# Design review: a nanobody against ribosomal protein eL30

The target is eL30, a protein of the large ribosomal subunit, here from a bilaterian animal.

Target sequence: MAVKKQKKSTENINARLAMVMKSGKYCLGYKQTLKTLRAGKAKLVIIANNTPPLRKSEIEYYAMLAKTGVHHYNGNNIELGTACGKLFRVCTLSITDAGDSDIIRSMPSENA

Starting nanobody (VHH): QLQLVESGGGLVQPGGSLRLSCAASGFTISSYAMAWVRQPHGKGLEYIATIEAGDGTIYYSDSVKGRFTISRDNAKNTLYLQMNSLKPEDTAMYYCARLGSGDGSEKPYKGQGTQVTVSS

Computed backbone of the complex, before any changes:
Amino acid sequence: MAVKKQKKSTENINARLAMVMKSGKYCLGYKQTLKTLRAGKAKLVIIANNTPPLRKSEIEYYAMLAKTGVHHYNGNNIELGTACGKLFRVCTLSITDAGDSDIIRSMPSENA
Amino acid sequence: QLQLVESGGGLVQPGGSLRLSCAASGFTISSYAMAWVRQPHGKGLEYIATIEAGDGTIYYSDSVKGRFTISRDNAKNTLYLQMNSLKPEDTAMYYCARLGSGDGSEKPYKGQGTQVTVSS
Repeated sequence: MAVKKQKKSTENINARLAMVMKSGKYCLGYKQTLKTLRAGKAKLVIIANNTPPLRKSEIEYYAMLAKTGVHHYNGNNIELGTACGKLFRVCTLSITDAGDSDIIRSMPSENA
Repeated sequence: QLQLVESGGGLVQPGGSLRLSCAASGFTISSYAMAWVRQPHGKGLEYIATIEAGDGTIYYSDSVKGRFTISRDNAKNTLYLQMNSLKPEDTAMYYCARLGSGDGSEKPYKGQGTQVTVSS
């Protein structure tokens, strides 16, 4: 039951991510994501399902302090990178401006 | 000079098979994570399969698992994608890629692609 919902949610998030990449502002990667959280610029953080536990915990902690939503992507860092139109692994990313995408309003997340 | 040259695409009927090849030059493919990605007309890139550097750990997307097989021949410096049980929704431009890093220290590379069309 949860697996079917997560697959549909992943397909929906991929389309919304594509819109952010076209019309919005974002940062890809662990270091840049932390910087956006510390600066209060992150509006949503997305974490791939194979992110090392220590990194995941650290991002979650800073997102909690910043009151920034966290979405746990139902795919690995290669799948998340490809969904962003990139040929590199993306373990975490932050959206600072959703542009024309409704990803922030419509995505299940924590801390929002 | 780094090059990735895909070949083996074409027109095939549903249920058919194709084998794609990617000849790499300018680097050793076993030293890098290599991937196949595809782009259906008018859509974004879709991840297909990866083979990791070194030991060659392999991952497949759910959409192709059980039907496609990624492999490499280190002696020929060539990456392969065996595609079986092809469906019309597999129609896309297929690219061989050397994955990069998000911090910019390793640039990604993608070939020019080879077209696969699955139609009756």

The site on the target combines a helical stretch, including Ile78, Glu79 and Thr82, with a loop carrying Leu87, Phe88 and Arg89. It thus offers hydrophobic side chains beside a positive charge. Numbering is sequential along each chain and follows no antibody scheme.

In the starting model, binder residues Val37, Ala97, Leu99, Pro108 and Lys110 surround target Leu87, while binder Gly100 forms a backbone-to-backbone hydrogen bond with it. Binder Tyr47 and Thr50 lie against the helix, and binder Glu52 forms a salt bridge with target Arg89.

Every structure and binding outcome here comes from computation, with nothing measured. Each trial is compared with the parent, meaning the best design at that point.

## Trial 1: R98I

With R98I, predicted affinity decreases sharply. Binder Arg98, at the base of the third complementarity-determining loop (CDR3), only grazes target Leu87, yet the variant cannot be placed reliably on the target. So small a contact does not explain the loss, though arginine may support the loop's shape in a way that branched, uncharged isoleucine cannot. The starting design remains the parent.

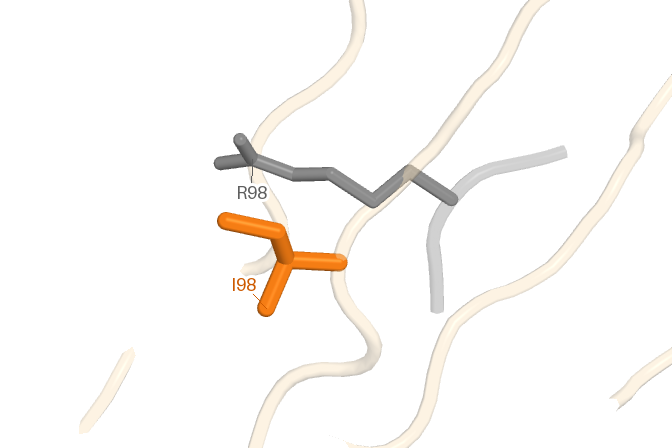
R98I is shown with the old side chain gray and the new one orange; target residues, blue in the close-ups, are here too distant to be drawn. Each close-up shows one of several predicted models, with close polar atoms joined by dashes; a bond that most other predictions lack is treated as absent in the text.

## Trial 2: G102L and P108D

Together, G102L and P108D make predicted binding much weaker. In the parent's CDR3, Gly102 brushes target Phe88 and Arg89, and Pro108 rests against target Leu87. The variant has no dependable binding geometry. A short, charged aspartate could be costly so close to a leucine, but this trial cannot separate the two replacements, and the pair is dropped.

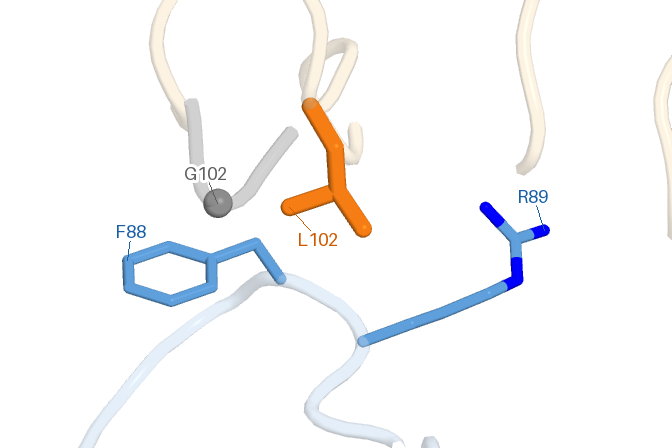
G102L is shown near target Phe88 and Arg89, with the variant laid onto the parent's pose.

## Trial 3: S101G and G102V

With S101G and G102V, predicted affinity is essentially unchanged. The original binder residues make only glancing contact with the target loop. Afterward, Gly101 forms a backbone hydrogen bond with target Arg89, and Val102 leans against that arginine. Binder Gly100 and Asp103 also gain hydrogen bonds to it, and Asp103 meets target Gly29.

These additions bring no net benefit, perhaps because ordering a flexible loop and stripping water from polar groups offset them. The parent stays.

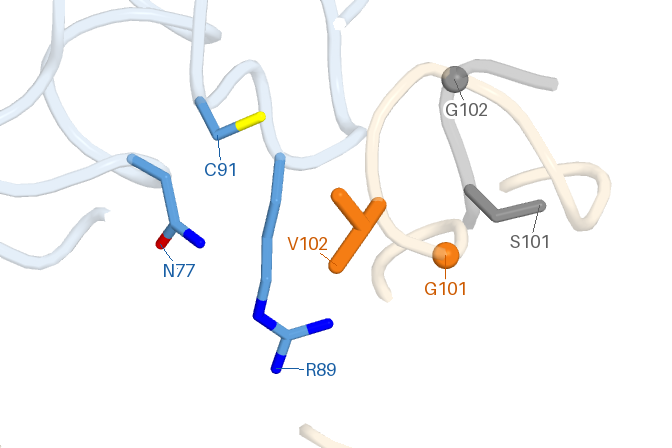
S101G and G102V are shown with target Asn77, Arg89 and Cys91, with the parent laid onto the new pose.

## Trial 4: T50I

With T50I, the modelled interface deteriorates severely. Binder Thr50, on the strand leading into CDR2, sits against target Ile78, whereas the variant's placement is uncertain. Isoleucine might seem a natural partner for another isoleucine, but it adds bulk and removes a hydroxyl, either of which could disturb a close fit. Thr50 is retained.

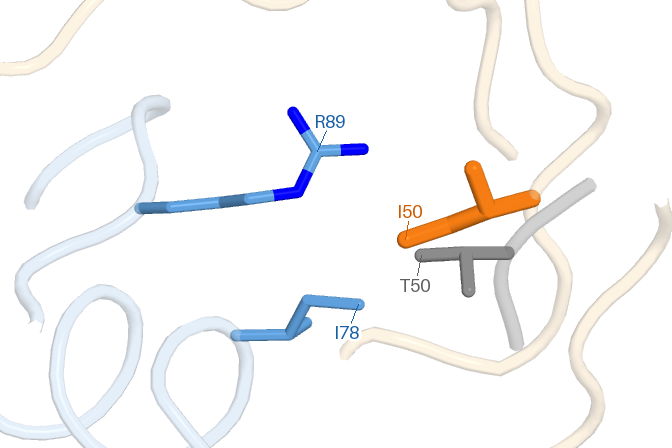
T50I is shown with target Ile78 and Arg89.

## Trial 5: G54D

G54D causes a large decrease in predicted affinity. Binder Gly54 lies in CDR2 without a persistent target contact, so no lost interaction accounts for the variant's failure to dock convincingly. Glycine allows backbone angles that other residues resist, and this turn may depend on them. The replacement is discarded.

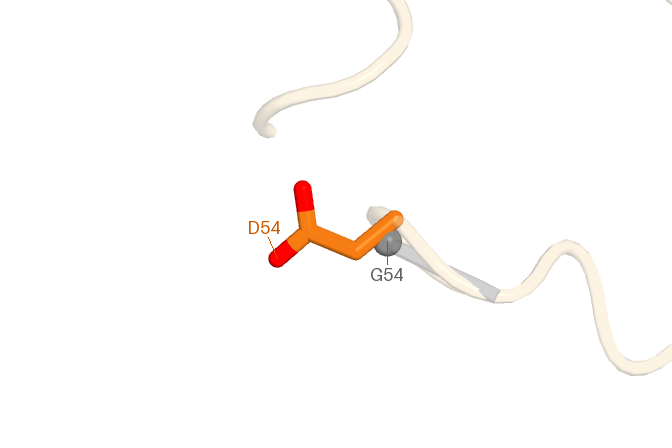
G54D is shown with the variant laid onto the parent's pose and no target residue near enough to draw.

## Trial 6: A53G and P108S

With A53G and P108S, the modelled interface improves. Binder position 53, in CDR2, has no lasting target contact before or after. At the far end of CDR3, Ser108 keeps proline's contact with target Leu87 and adds a hydrogen bond to that residue's backbone.

A small hydroxyl-bearing side chain plausibly suits this spot, where backbone is accessible beside a hydrophobic group. Both replacements also free the binder's backbone, however, and neither can be credited alone. Both enter the new parent.

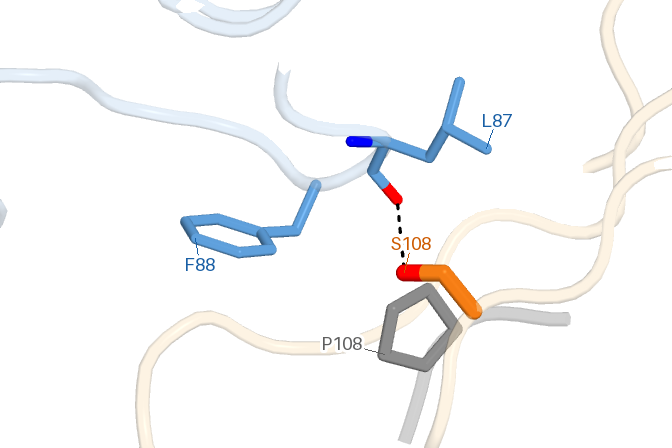
P108S is shown with target Leu87 and Phe88.

## Trial 7: G53N

After G53N, predicted binding is far weaker. Binder Gly53 has no regular partner on the target, and the asparagine variant yields no trustworthy complex, so the contacts offer no explanation. Since alanine and glycine both permit docking, CDR2 may have room for only a small residue here. Gly53 stays.

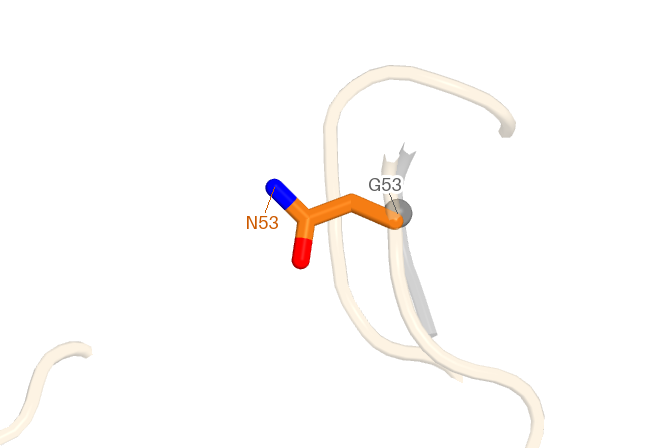
G53N is shown with the variant laid onto the parent's pose and no target residue within drawing range.

## Trial 8: S108G

S108G decreases predicted affinity. Binder Ser108 both contacts target Leu87 and hydrogen-bonds to its backbone, while glycine hardly reaches it. Binder Val37 and Ala97 lose their contacts with that leucine too. This suggests that a side chain at position 108 helps seat the leucine in the whole pocket. The parent keeps serine.

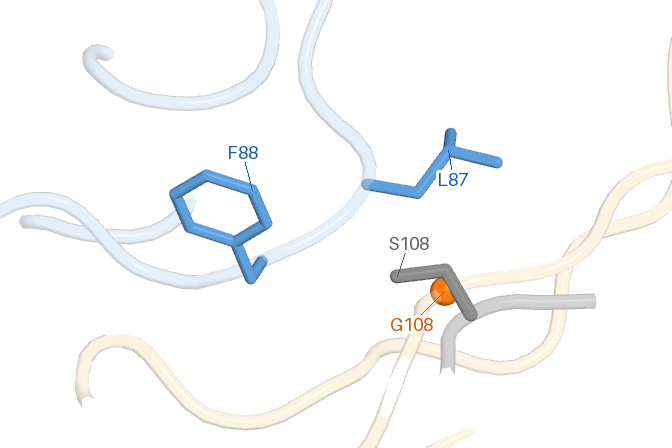
S108G is shown with target Leu87 and Phe88.

## Trial 9: S105Y

With S105Y, the modelled interface deteriorates greatly. Binder Ser105 sits in CDR3 with no consistent target contact, and the tyrosine variant finds no well-defined position on the target. The contacts leave the cause open, though a large aromatic ring could favor a different loop conformation. The replacement is not kept.

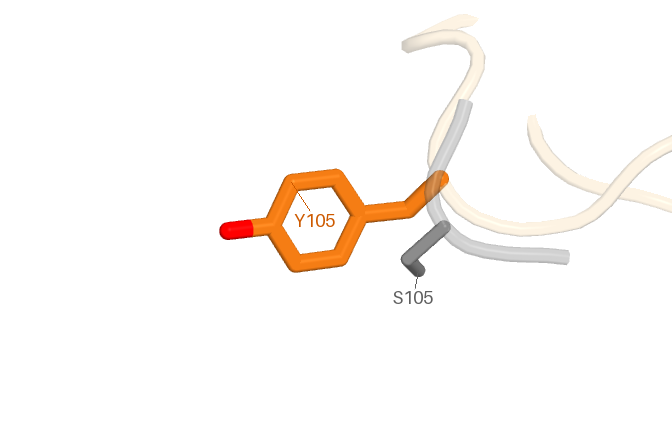
S105Y is shown with the variant laid onto the parent's pose and no target residue close enough to appear.

## Trial 10: G100I

G100I decreases predicted affinity steeply. Binder Gly100 hydrogen-bonds to target Leu87, main chain to main chain, and with isoleucine no reliable complex emerges. Isoleucine has the same backbone groups, but its branched side chain probably hinders the close approach or the conformation that the bond requires. Gly100 is retained.

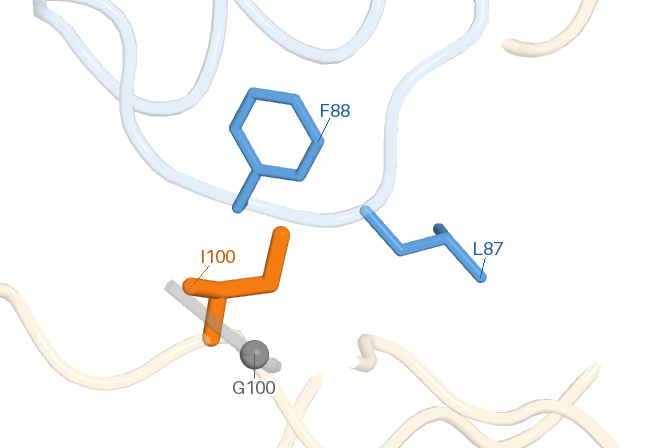
G100I is shown near target Leu87 and Phe88, with the variant laid onto the parent's pose.

## Trial 11: S101Y and S105Y

Combining S101Y and S105Y leaves predicted binding much weaker. Binder Ser101 lightly contacts target Phe88, Ser105 has no stable partner, and the variant cannot be positioned with confidence. S105Y is already damaging alone, so the result shows only that a tyrosine at position 101 does not rescue it. Neither replacement is carried forward.

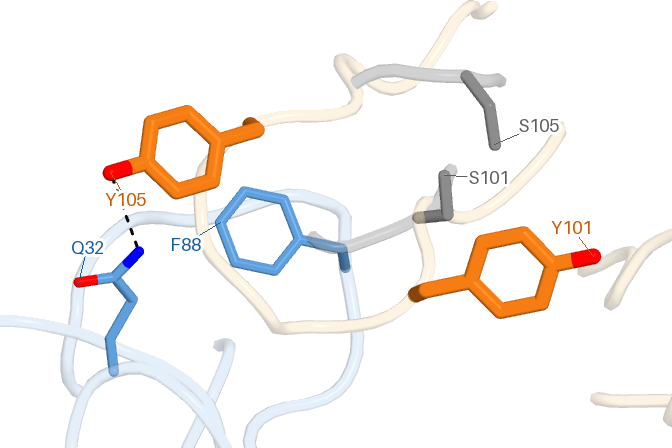
S101Y and S105Y are shown with target Gln32 and Phe88.

## Trial 12: L99T

L99T brings a severe deterioration of the modelled interface. In the parent, CDR3 residue Leu99 touches both target Ile78 and Leu87, bridging the helix and the loop. The threonine variant has no credible docking arrangement. Shorter and more polar, threonine probably cannot fill this hydrophobic space, and leucine stays.

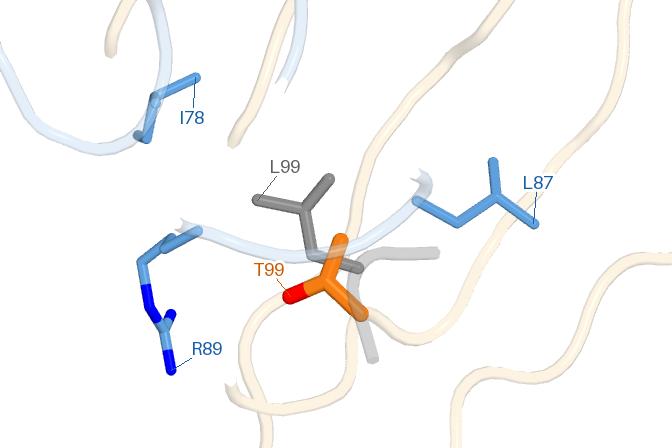
L99T is shown with target Ile78, Leu87 and Arg89.

## Trial 13: S108E

S108E leaves predicted binding about level. Binder Glu108 still lies against target Leu87 but lacks serine's hydrogen bond to the backbone. Its methylene groups may supply the contact while the carboxylate reaches toward solvent.

Read alongside S108G, this suggests that side-chain contact matters more here than that particular hydrogen bond. With no clear gain, Ser108 remains in the parent.

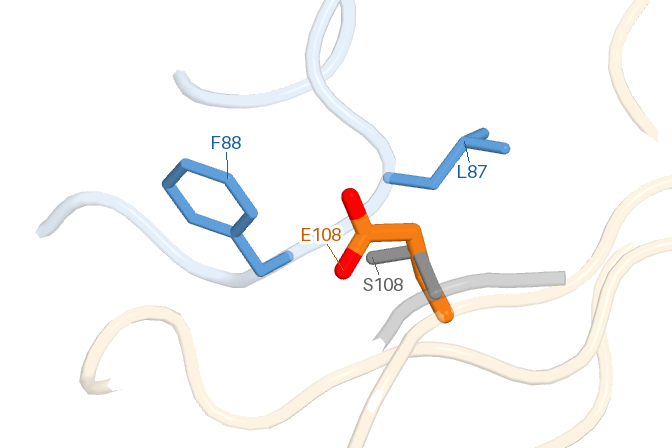
S108E is shown with target Leu87 and Phe88.

## Trial 14: A33D

With A33D, predicted affinity increases. Binder Ala33, in CDR1, only skims target Arg89, whereas Asp33 forms a salt bridge with it. Arginine's broad guanidinium group can engage more than one carboxylate, so the likely benefit is a second acidic partner alongside binder Glu52. This variant becomes the parent.

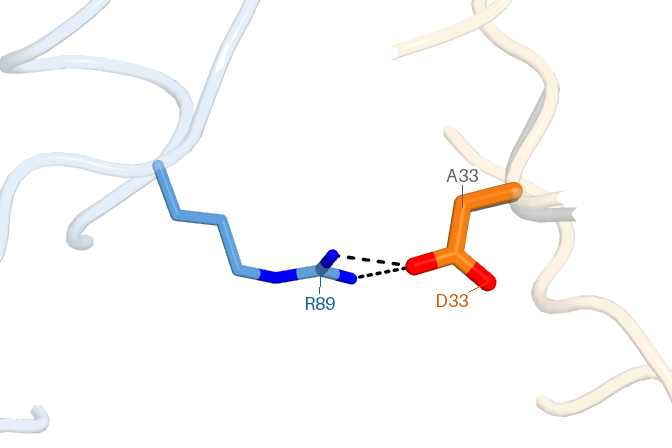
A33D is shown with target Arg89.

## Trial 15: G102L

G102L makes predicted binding stronger. Binder Gly102 has only marginal contact with target Phe88, while Leu102 settles against both Phe88 and Leu28, the latter on a target strand. Covering this hydrophobic patch plausibly explains the gain, and the replacement is carried forward.

The same replacement is part of the unfavorable pair in trial 2. That casts suspicion on P108D, although the parents differ and aspartate at position 108 is never tested alone.

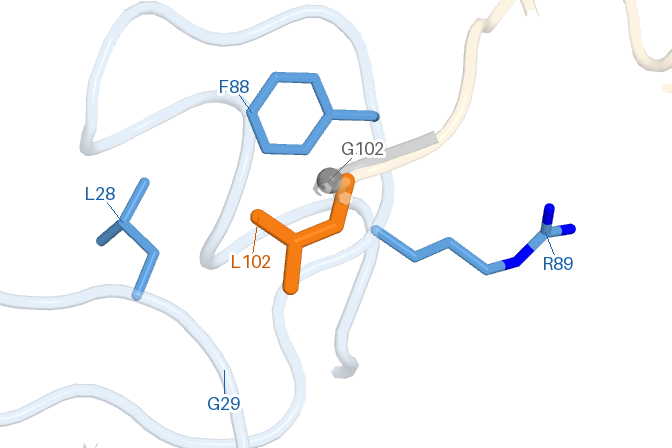
G102L is shown with target Leu28, Gly29, Phe88 and Arg89.

## Trial 16: E52D

After E52D, the modelled interface deteriorates. Binder residue 52, in CDR2, forms a salt bridge with target Arg89 as either glutamate or aspartate, so the contacts alone do not explain the difference. Aspartate is one methylene shorter and may hold the bridge in a less favorable geometry. Glu52 is retained.

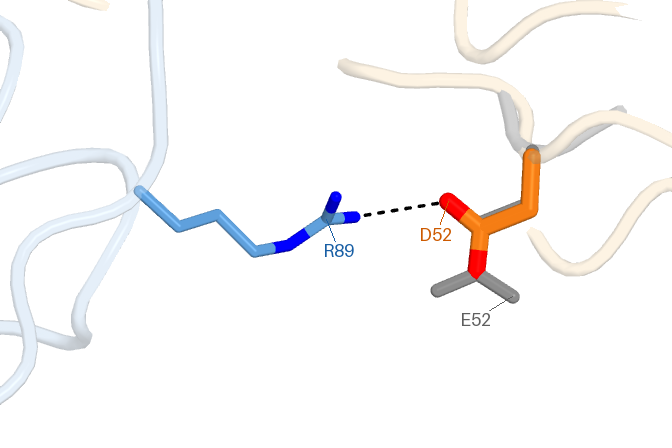
E52D is shown with target Arg89.

## The final design

The best design overall is the variant from trial 15, which carries A33D, A53G, G102L and P108S. Its predicted binding is far stronger than that of the starting nanobody, and its interface is modelled with confidence.

Final sequence: QLQLVESGGGLVQPGGSLRLSCAASGFTISSYDMAWVRQPHGKGLEYIATIEGGDGTIYYSDSVKGRFTISRDNAKNTLYLQMNSLKPEDTAMYYCARLGSLDGSEKSYKGQGTQVTVSS

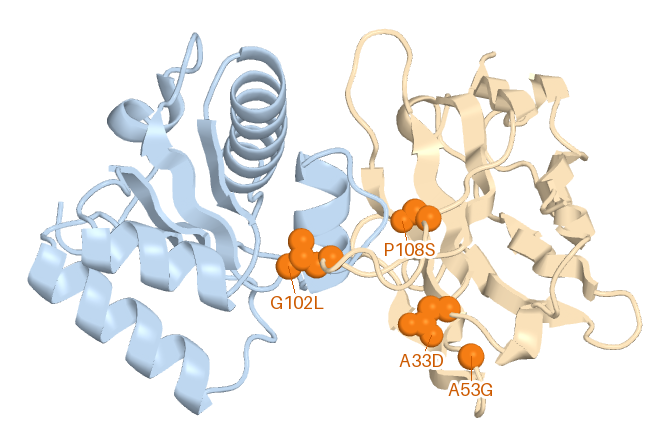
The whole final complex is shown with the target pale blue, the binder pale orange and the side chains that differ from the start as orange spheres.

## What this target wants from a binder

The predictions favor a pocket around target Leu87, built from binder Val37, Ala97, Leu99, Ser108 and Lys110, with Gly100 supplying a backbone hydrogen bond. Position 99 appears to need a hydrophobic side chain long enough to reach target Ile78 as well. Position 108 does best with a side chain that maintains contact with Leu87, and serine and glutamate serve about equally.

Beside this pocket, the models favor two acids at target Arg89: aspartate at binder position 33 and the longer glutamate at 52. They also favor leucine at binder position 102 to cover target Leu28 and Phe88. Against the target helix, binder Tyr47, which is never varied, spans Ile78, Glu79 and Thr82, while the compact binder Thr50 meets Ile78.

The predictions argue against isoleucine at binder positions 50 and 100, shorter side chains at 52 and 99, and glycine at 108, with aspartate there also suspect. Residues with little or no target contact deserve caution too, since R98I, G53N, G54D and S105Y each make predicted binding much weaker, possibly by altering the loops that present the contacting side chains.